How does a small helical protein take hold of a site where aromatic rings sit among positive charges and polar backbone groups? The target here, a phage ABA sandwich domain-containing protein from Bragavirus, offers valine, cysteine, phenylalanine and arginine on its strands, and histidine, tryptophan and more arginine in its loops. A partner has to cover the greasy surfaces without stranding polar groups away from water.

Target sequence: MISAESVFELNKKVAKKLGLDVVCFRHNFEIRERGSWTIFNPCFNVSQAWDIMYKHNISINFEEGISPAAFKNLKHTAHNVFTFDLEASHENALIAAMLVFVGE

Starting minibinder, 77 residues: QSNKEFIIDYIKNMPGEEKKEEIEGLIEMNKEELSIAELKEILSVAEQLYEEDPEKYPHLKDIIKLLKKVIKEKENQ

In silico complex, binder last:
Amino acid sequence: MISAESVFELNKKVAKKLGLDVVCFRHNFEIRERGSWTIFNPCFNVSQAWDIMYKHNISINFEEGISPAAFKNLKHTAHNVFTFDLEASHENALIAAMLVFVGE
Amino acid sequence: QSNKEFIIDYIKNMPGEEKKEEIEGLIEMNKEELSIAELKEILSVAEQLYEEDPEKYPHLKDIIKLLKKVIKEKENQ
Repeated sequence: MISAESVFELNKKVAKKLGLDVVCFRHNFEIRERGSWTIFNPCFNVSQAWDIMYKHNISINFEEGISPAAFKNLKHTAHNVFTFDLEASHENALIAAMLVFVGE
Repeated sequence: QSNKEFIIDYIKNMPGEEKKEEIEGLIEMNKEELSIAELKEILSVAEQLYEEDPEKYPHLKDIIKLLKKVIKEKENQ
């Protein structure tokens, strides 16, 4: 189950790690970037999540029958050998990616 | 409910220093849409609450300063 409050708390950690100048509105679980007042929600905003993933070398693996998994610094080192620094799984792939991002 | 009314309700029903940043953000986010008259109404409410009970509403000191700054800036446009 994905709660609005848990998403708000994760998005807040993401904003903090990125050093964004944000205001966190707890009454409606929104985070907004000061100035533009654009909603910051990488757990559900694909464009925002993509930018973070691309810049921080985070990949997502989709396999039938299992929850999506995200990996920090996934590397192919030999035949069928992969390494990574961090892993997280979640039914929402973007949440998995953000969990990996803040886990650093 | 208008942005003015929402901000007034938020100030009245959310005492405590932890709400200061949110109230400031609401004022800043809405300052272009709020008229000088509406901002003065919000200021009047904040001043009244702070005067009546500054220990319940300590955060309103800075909010009052922000409102006066925003009003002055709009009057000079």

All structures and changes in binding described here come from a computer model's assessment of predicted interfaces, not from measurement.

Target residues are always identified as such, and all others belong to the binder. At the start, F6 and Y10 in helix 1 rest against target H27. In helix 2, E22 and L26 lie against target F25, and E22 also hydrogen-bonds to the backbone of target R26. E28 forms a salt bridge with target R34 and touches target W37, while M29 meets target F25, R32 and W37. Each mutant is made from the best design so far and compared with it.

What does E22→Y, in helix 2, do to the starting design?

Result: Predicted affinity falls sharply. Glutamate lies against target F25 and bonds to the backbone of target R26, whereas the tyrosine mutant cannot be placed reliably on the target. A bulky, neutral ring probably fits poorly where a carboxylate approaches the backbone.

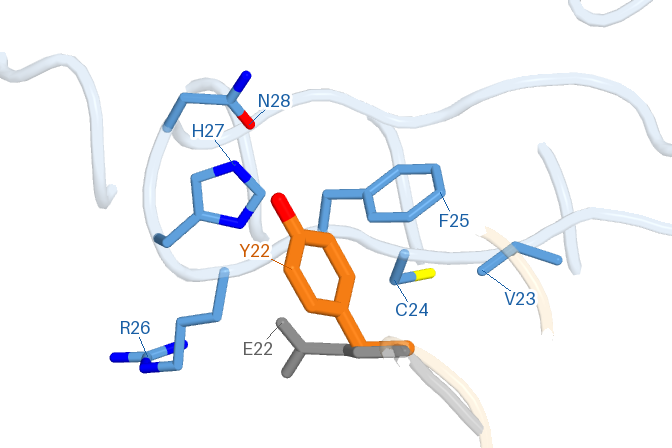
E22→Y overlaid on the earlier pose, with the old side chain gray, the new one orange and target residues, including F25, R26 and H27, blue. Dashes in these pictures mark polar contacts in a single prediction; the description keeps to bonds found in a majority of the models.

How does L34→M, in the loop after helix 2, fare?

Result: The mutant ranks higher and becomes the best design so far. Neither leucine nor the more flexible methionine keeps a steady contact with the target, so the contacts do not explain the gain.

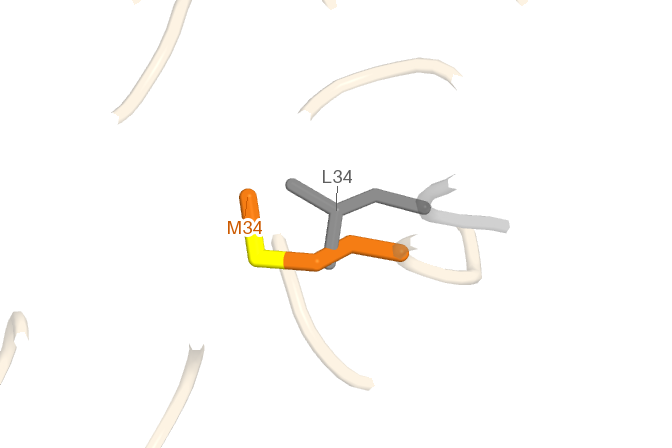
L34→M, with no target residue near enough to draw.

With M34 in place, what follows from Y10→V in helix 1?

Result: The calculation strongly disfavors it. Tyrosine rests against target H27, but valine has no lasting contact, and the binder shifts position. The short, branched side chain seems unable to reach the histidine in this setting.

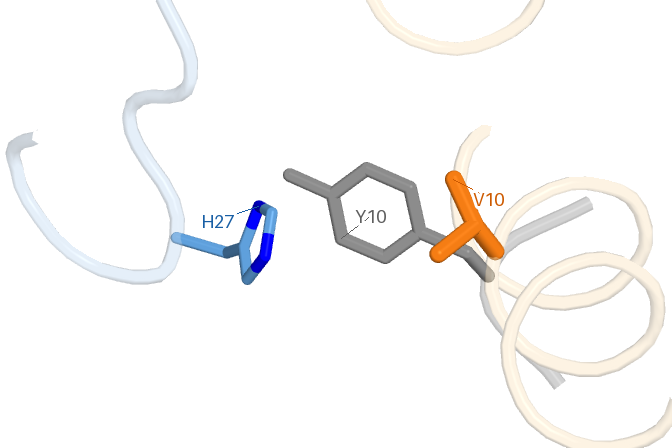
Y10→V beside target H27.

What happens when helix 2 receives L26→E/E28→R?

Result: There is a large predicted loss, and no dependable bound structure emerges. A charge replaces the leucine that covers target F25, and a positive side chain replaces the glutamate that pairs with target R34 beside target W37. Burying a carboxylate and bringing like charges together could each be costly, but their effects cannot be separated here.

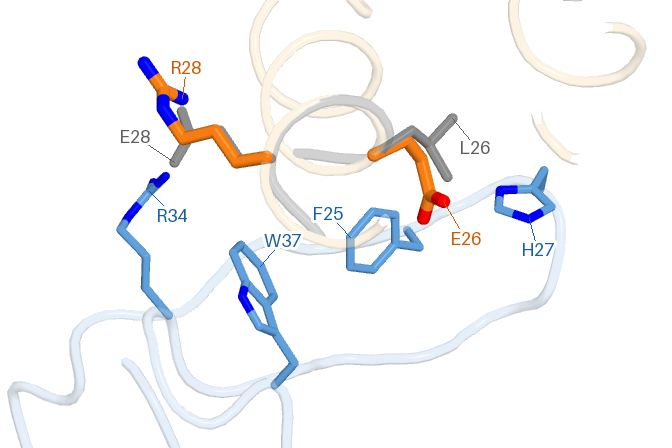
L26→E/E28→R overlaid on the earlier pose, with target F25, H27, R34 and W37.

How does the charge reversal E22→K compare with the best design so far?

Result: It ranks far lower. In the M34 design, E22 touches target F25 and hydrogen-bonds to the backbone of target R26 and H27, as well as to that histidine's side chain. With lysine, the model finds no convincing placement. Its ammonium group cannot accept hydrogen bonds, which may be what this target loop requires.

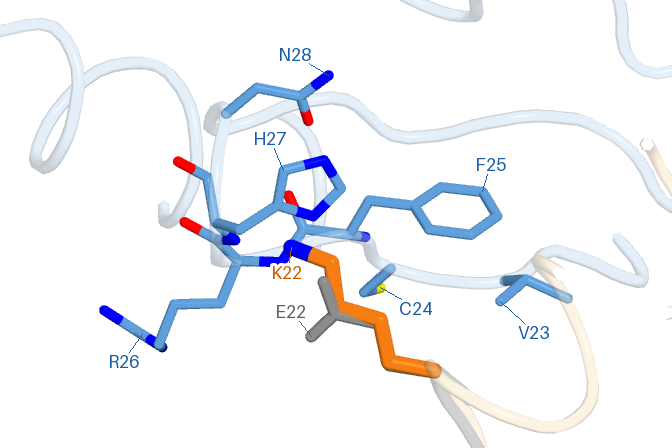
E22→K overlaid on the earlier pose, near target F25, R26 and H27.

What is the effect of F6→N in helix 1?

Result: Predicted affinity is lower. The small, polar asparagine gives up the contact that phenylalanine makes with target H27. Y10 gains a hydrogen bond to that histidine and E21 a salt bridge with target R34, but these apparently do not repay the lost packing.

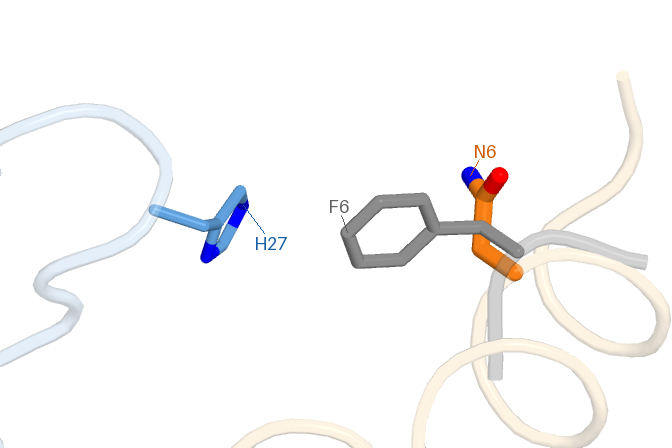
F6→N next to target H27.

Where does E22→Q, which exchanges an acid for its amide, rank?

Result: It ranks far below the best design so far, and its binding position is uncertain. Glutamine has nearly the shape of glutamate, but it lacks the charge and trades an accepting oxygen for a donor group. This suggests that the bonds to target R26 and H27 depend on the carboxylate itself.

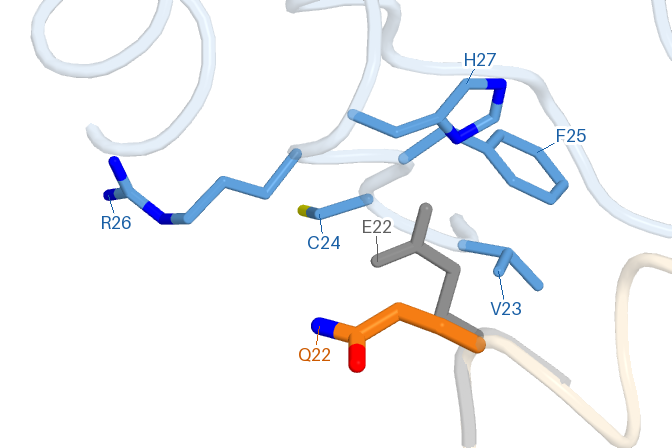
E22→Q overlaid on the earlier pose, alongside target V23 through H27.

How does the calculation treat M14→Y/G25→A, in the first loop and helix 2?

Result: The pair is heavily disfavored. Beforehand, M14 has no regular target partner and G25 only grazes target V23, F25 and W37. Afterward, no trustworthy complex is predicted. An added methyl group might crowd the place where helix 2 meets the target, though the tyrosine could also be responsible.

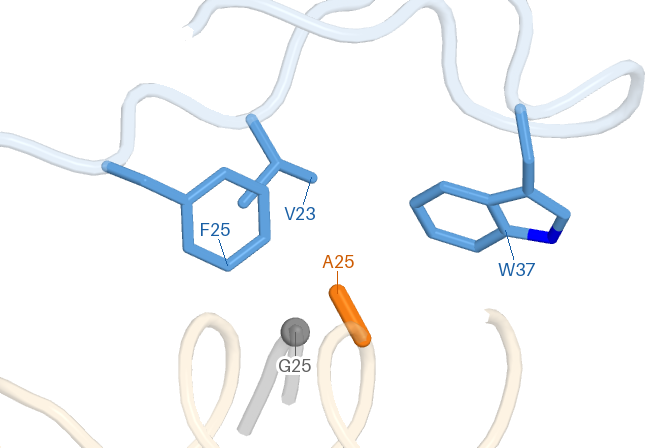
G25→A with target V23, F25 and W37.

What comes of K19→Y/E38→D, in helices 2 and 3?

Result: Predicted affinity rises, and both substitutions are carried forward. K19 has no steady target contact, whereas Y19 lies against target R26. That arginine also gains a backbone hydrogen bond from E18 and a salt bridge with E22. Trading a positive side chain for a ring plausibly suits a neighboring arginine. Position 38 makes no lasting contact in either form, but neither substitution is tested alone, so the credit cannot be assigned.

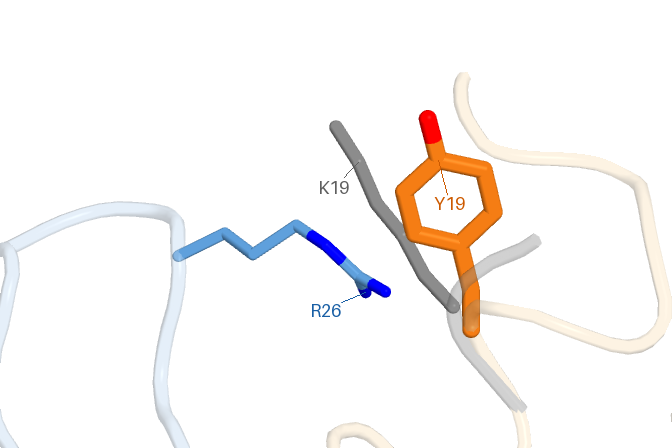
K19→Y beside target R26.

On this design, what does the loop substitution M14→F do?

Result: It brings a predicted loss. Neither side chain holds a contact with the target, but M29 loses its packing against target F25. The rigid ring may act indirectly, by altering how helix 2 sits.

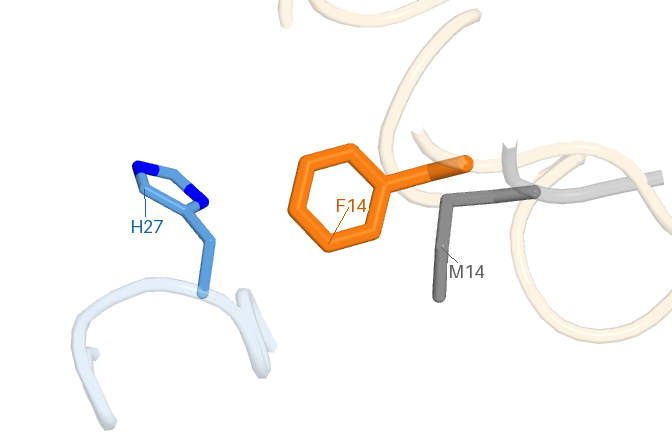
M14→F with target H27.

How does A37→S, which adds a hydroxyl in helix 3, perform?

Result: The calculation favors it, and S37 joins M34, Y19 and D38 in the best design so far. Position 37 has no steady target contact before or after. Elsewhere, the salt bridge from E28 to target R34, seen in the starting design, is regained, while target R26 loses its bond from E18 and its salt bridge with E22. Any effect of the serine is presumably indirect.

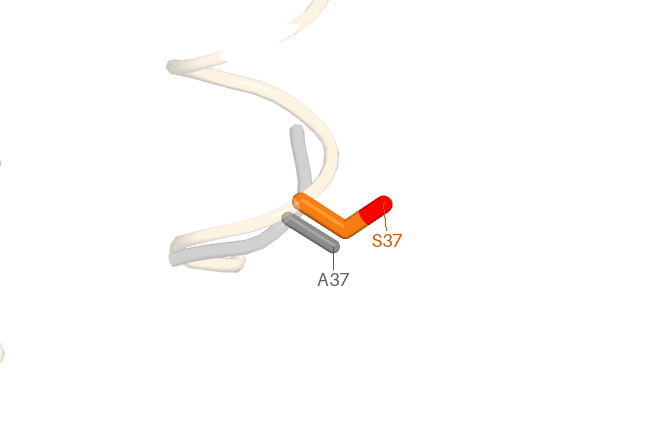
A37→S, with no target residue within drawing range.

What happens with the combination M14→F/G25→A?

Result: Predicted affinity drops steeply. F14 now reaches target H27, and A25 presses on target V23, F25 and W37, which glycine only brushes. E18 and E21 also gain contacts. However, E22 loses its packing on target R26 and its hydrogen bonds to target H27. Since M14→F alone costs less on the preceding design, the methyl group may add to the damage by nudging E22 out of place. New contacts need not make up for those they displace.

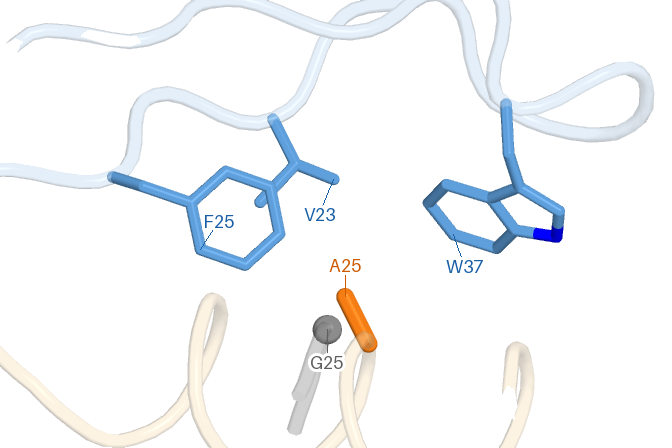
G25→A among target V23, F25 and W37.

How does Y10→V/M14→F compare?

Result: This mutant ranks much lower. It removes the tyrosine that lies against target H27, and the model cannot settle on a bound arrangement. Each substitution is disfavored alone on an earlier design, and a ring in the loop evidently does not stand in for the one in helix 1.

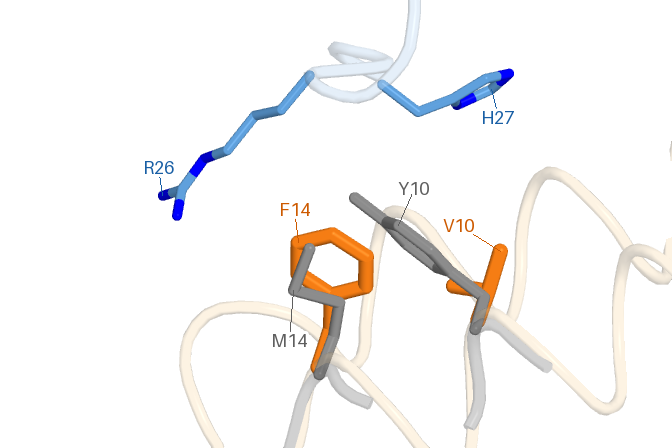
Y10→V/M14→F overlaid on the earlier pose, with target R26 and H27.

What about M14→F/E51→K, which includes a charge reversal in helix 3?

Result: The calculation disfavors it. Neither position engages the target steadily, before or after. E18, Y19 and E22 pick up interactions with target R26, but E22 loses its bond to the backbone of target H27. That loss may matter, although the outcome resembles that of M14→F alone and says little about K51.

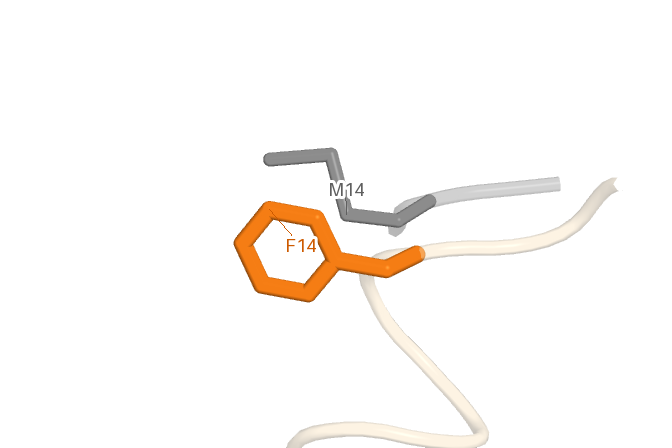
M14→F, with no target residue close enough to appear.

What does E22→A do to predicted affinity?

Result: It falls a long way, and the mutant has no reliable docking position. A methyl group can neither reproduce glutamate's reach along target F25 and R26 nor hydrogen-bond to target R26 and H27. With a small residue faring as poorly as large ones, crowding alone is unlikely to explain the losses at this position.

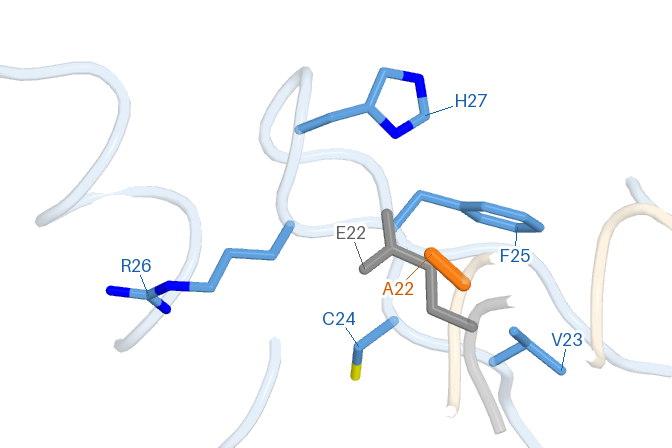
E22→A facing target V23 through H27.

How does Y10→V fare now that Y19, S37 and D38 are present?

Result: The predicted loss is again large. The binder moves, valine meets target F25 where tyrosine met target H27, and the salt bridge from E28 to target R34 disappears. Y10 appears to help set the orientation of the binder, at least when F6 is its neighbor.

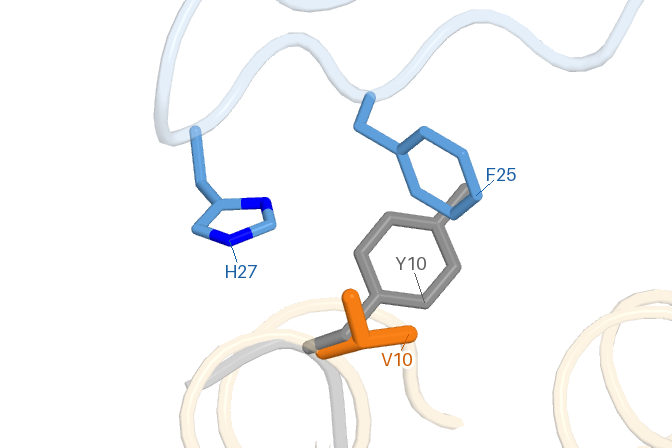
Y10→V with target F25 and H27, the old binder overlaid on the new pose.

Where does F6→H/E22→S, spanning helices 1 and 2, rank?

Result: It ranks far lower, with no credible complex predicted. Histidine puts a more polar ring where F6 meets target H27, and serine is probably too short to rebuild glutamate's bonds to the target loop. The other mutants at position 22 suggest that serine could account for the loss, but the histidine's share is unknown.

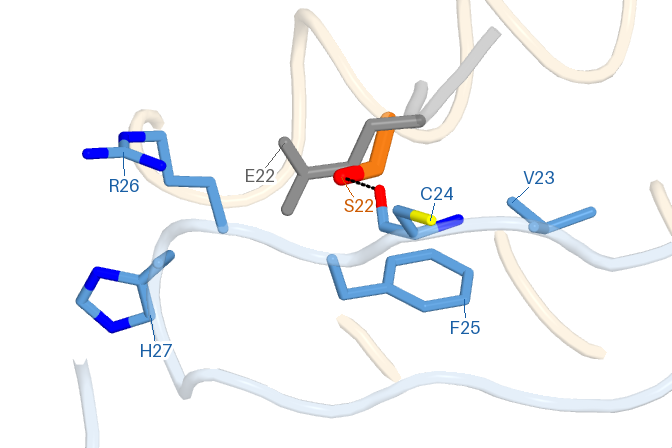
E22→S near target F25, R26 and H27.

What is the outcome of F6→M/Y10→V, both in helix 1?

Result: Predicted affinity is about unchanged, so the best design so far stays as it is. M6 only skims target H27, but V10 now rests against it, as do M14 and L26. Target R34 forms a salt bridge with E21 in place of E28. Aliphatic side chains seem to regroup around the histidine and substitute for the rings, which would explain why valine is tolerated here.

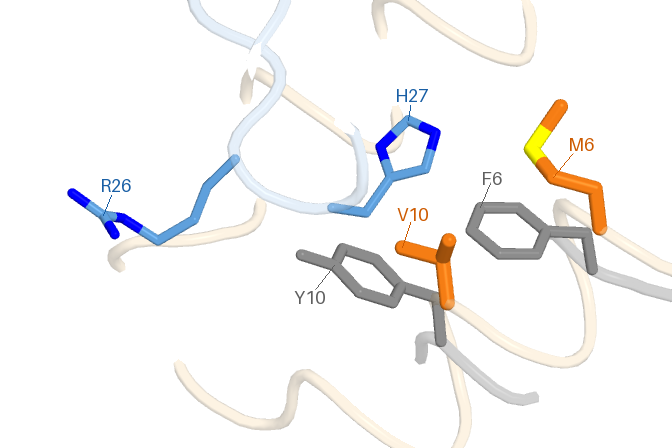
F6→M/Y10→V with target R26 and H27.

What does F6→M do by itself?

Result: It is strongly disfavored. Methionine does not keep phenylalanine's contact with target H27, and new interactions from E18 and Y19 to target R26, and from E21 to target R34, do not compensate. F6→M and Y10→V thus each bring a large predicted loss alone yet are roughly neutral together, so what suits either position appears to depend on the other.

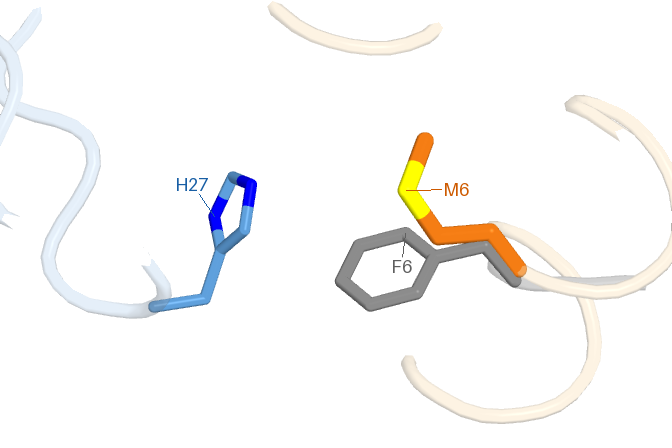
F6→M beside target H27.

The best design overall carries K19→Y/L34→M/A37→S/E38→D. It ranks far higher than the start, and its interface is predicted with confidence.

Final sequence: QSNKEFIIDYIKNMPGEEYKEEIEGLIEMNKEEMSISDLKEILSVAEQLYEEDPEKYPHLKDIIKLLKKVIKEKENQ

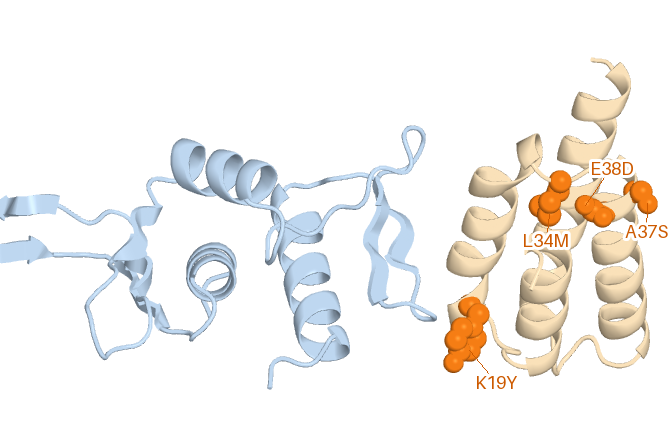
The final complex, with the target pale blue, the binder pale orange and the side chains that differ from the start as orange spheres.

For this target, the predictions favor glutamate at binder position 22 above all, lying along target F25 and R26 and hydrogen-bonding to the backbone of target R26 and H27 and to the histidine ring. They also favor the aromatic pair F6 and Y10 against target H27, with methionine and valine a comparable alternative only when introduced together. The preferred interface keeps hydrophobic L26 on target F25, flexible M29 across target F25, R32 and W37, and acidic E28 by target R34 and W37, although L26 and E28 are changed only jointly and M29 is never varied.

The predicted gains come from outside this core, through M34, S37 and the pair Y19 and D38, none of which holds a steady target contact in the final model. The calculation argues against replacing E22, removing just one of the rings at positions 6 and 10, or combining an acid at 26 with a base at 28. Every mutant with an aromatic residue at 14 also ranks lower, and glycine is the safer choice at 25, though alanine there is tested only alongside a substitution at 14.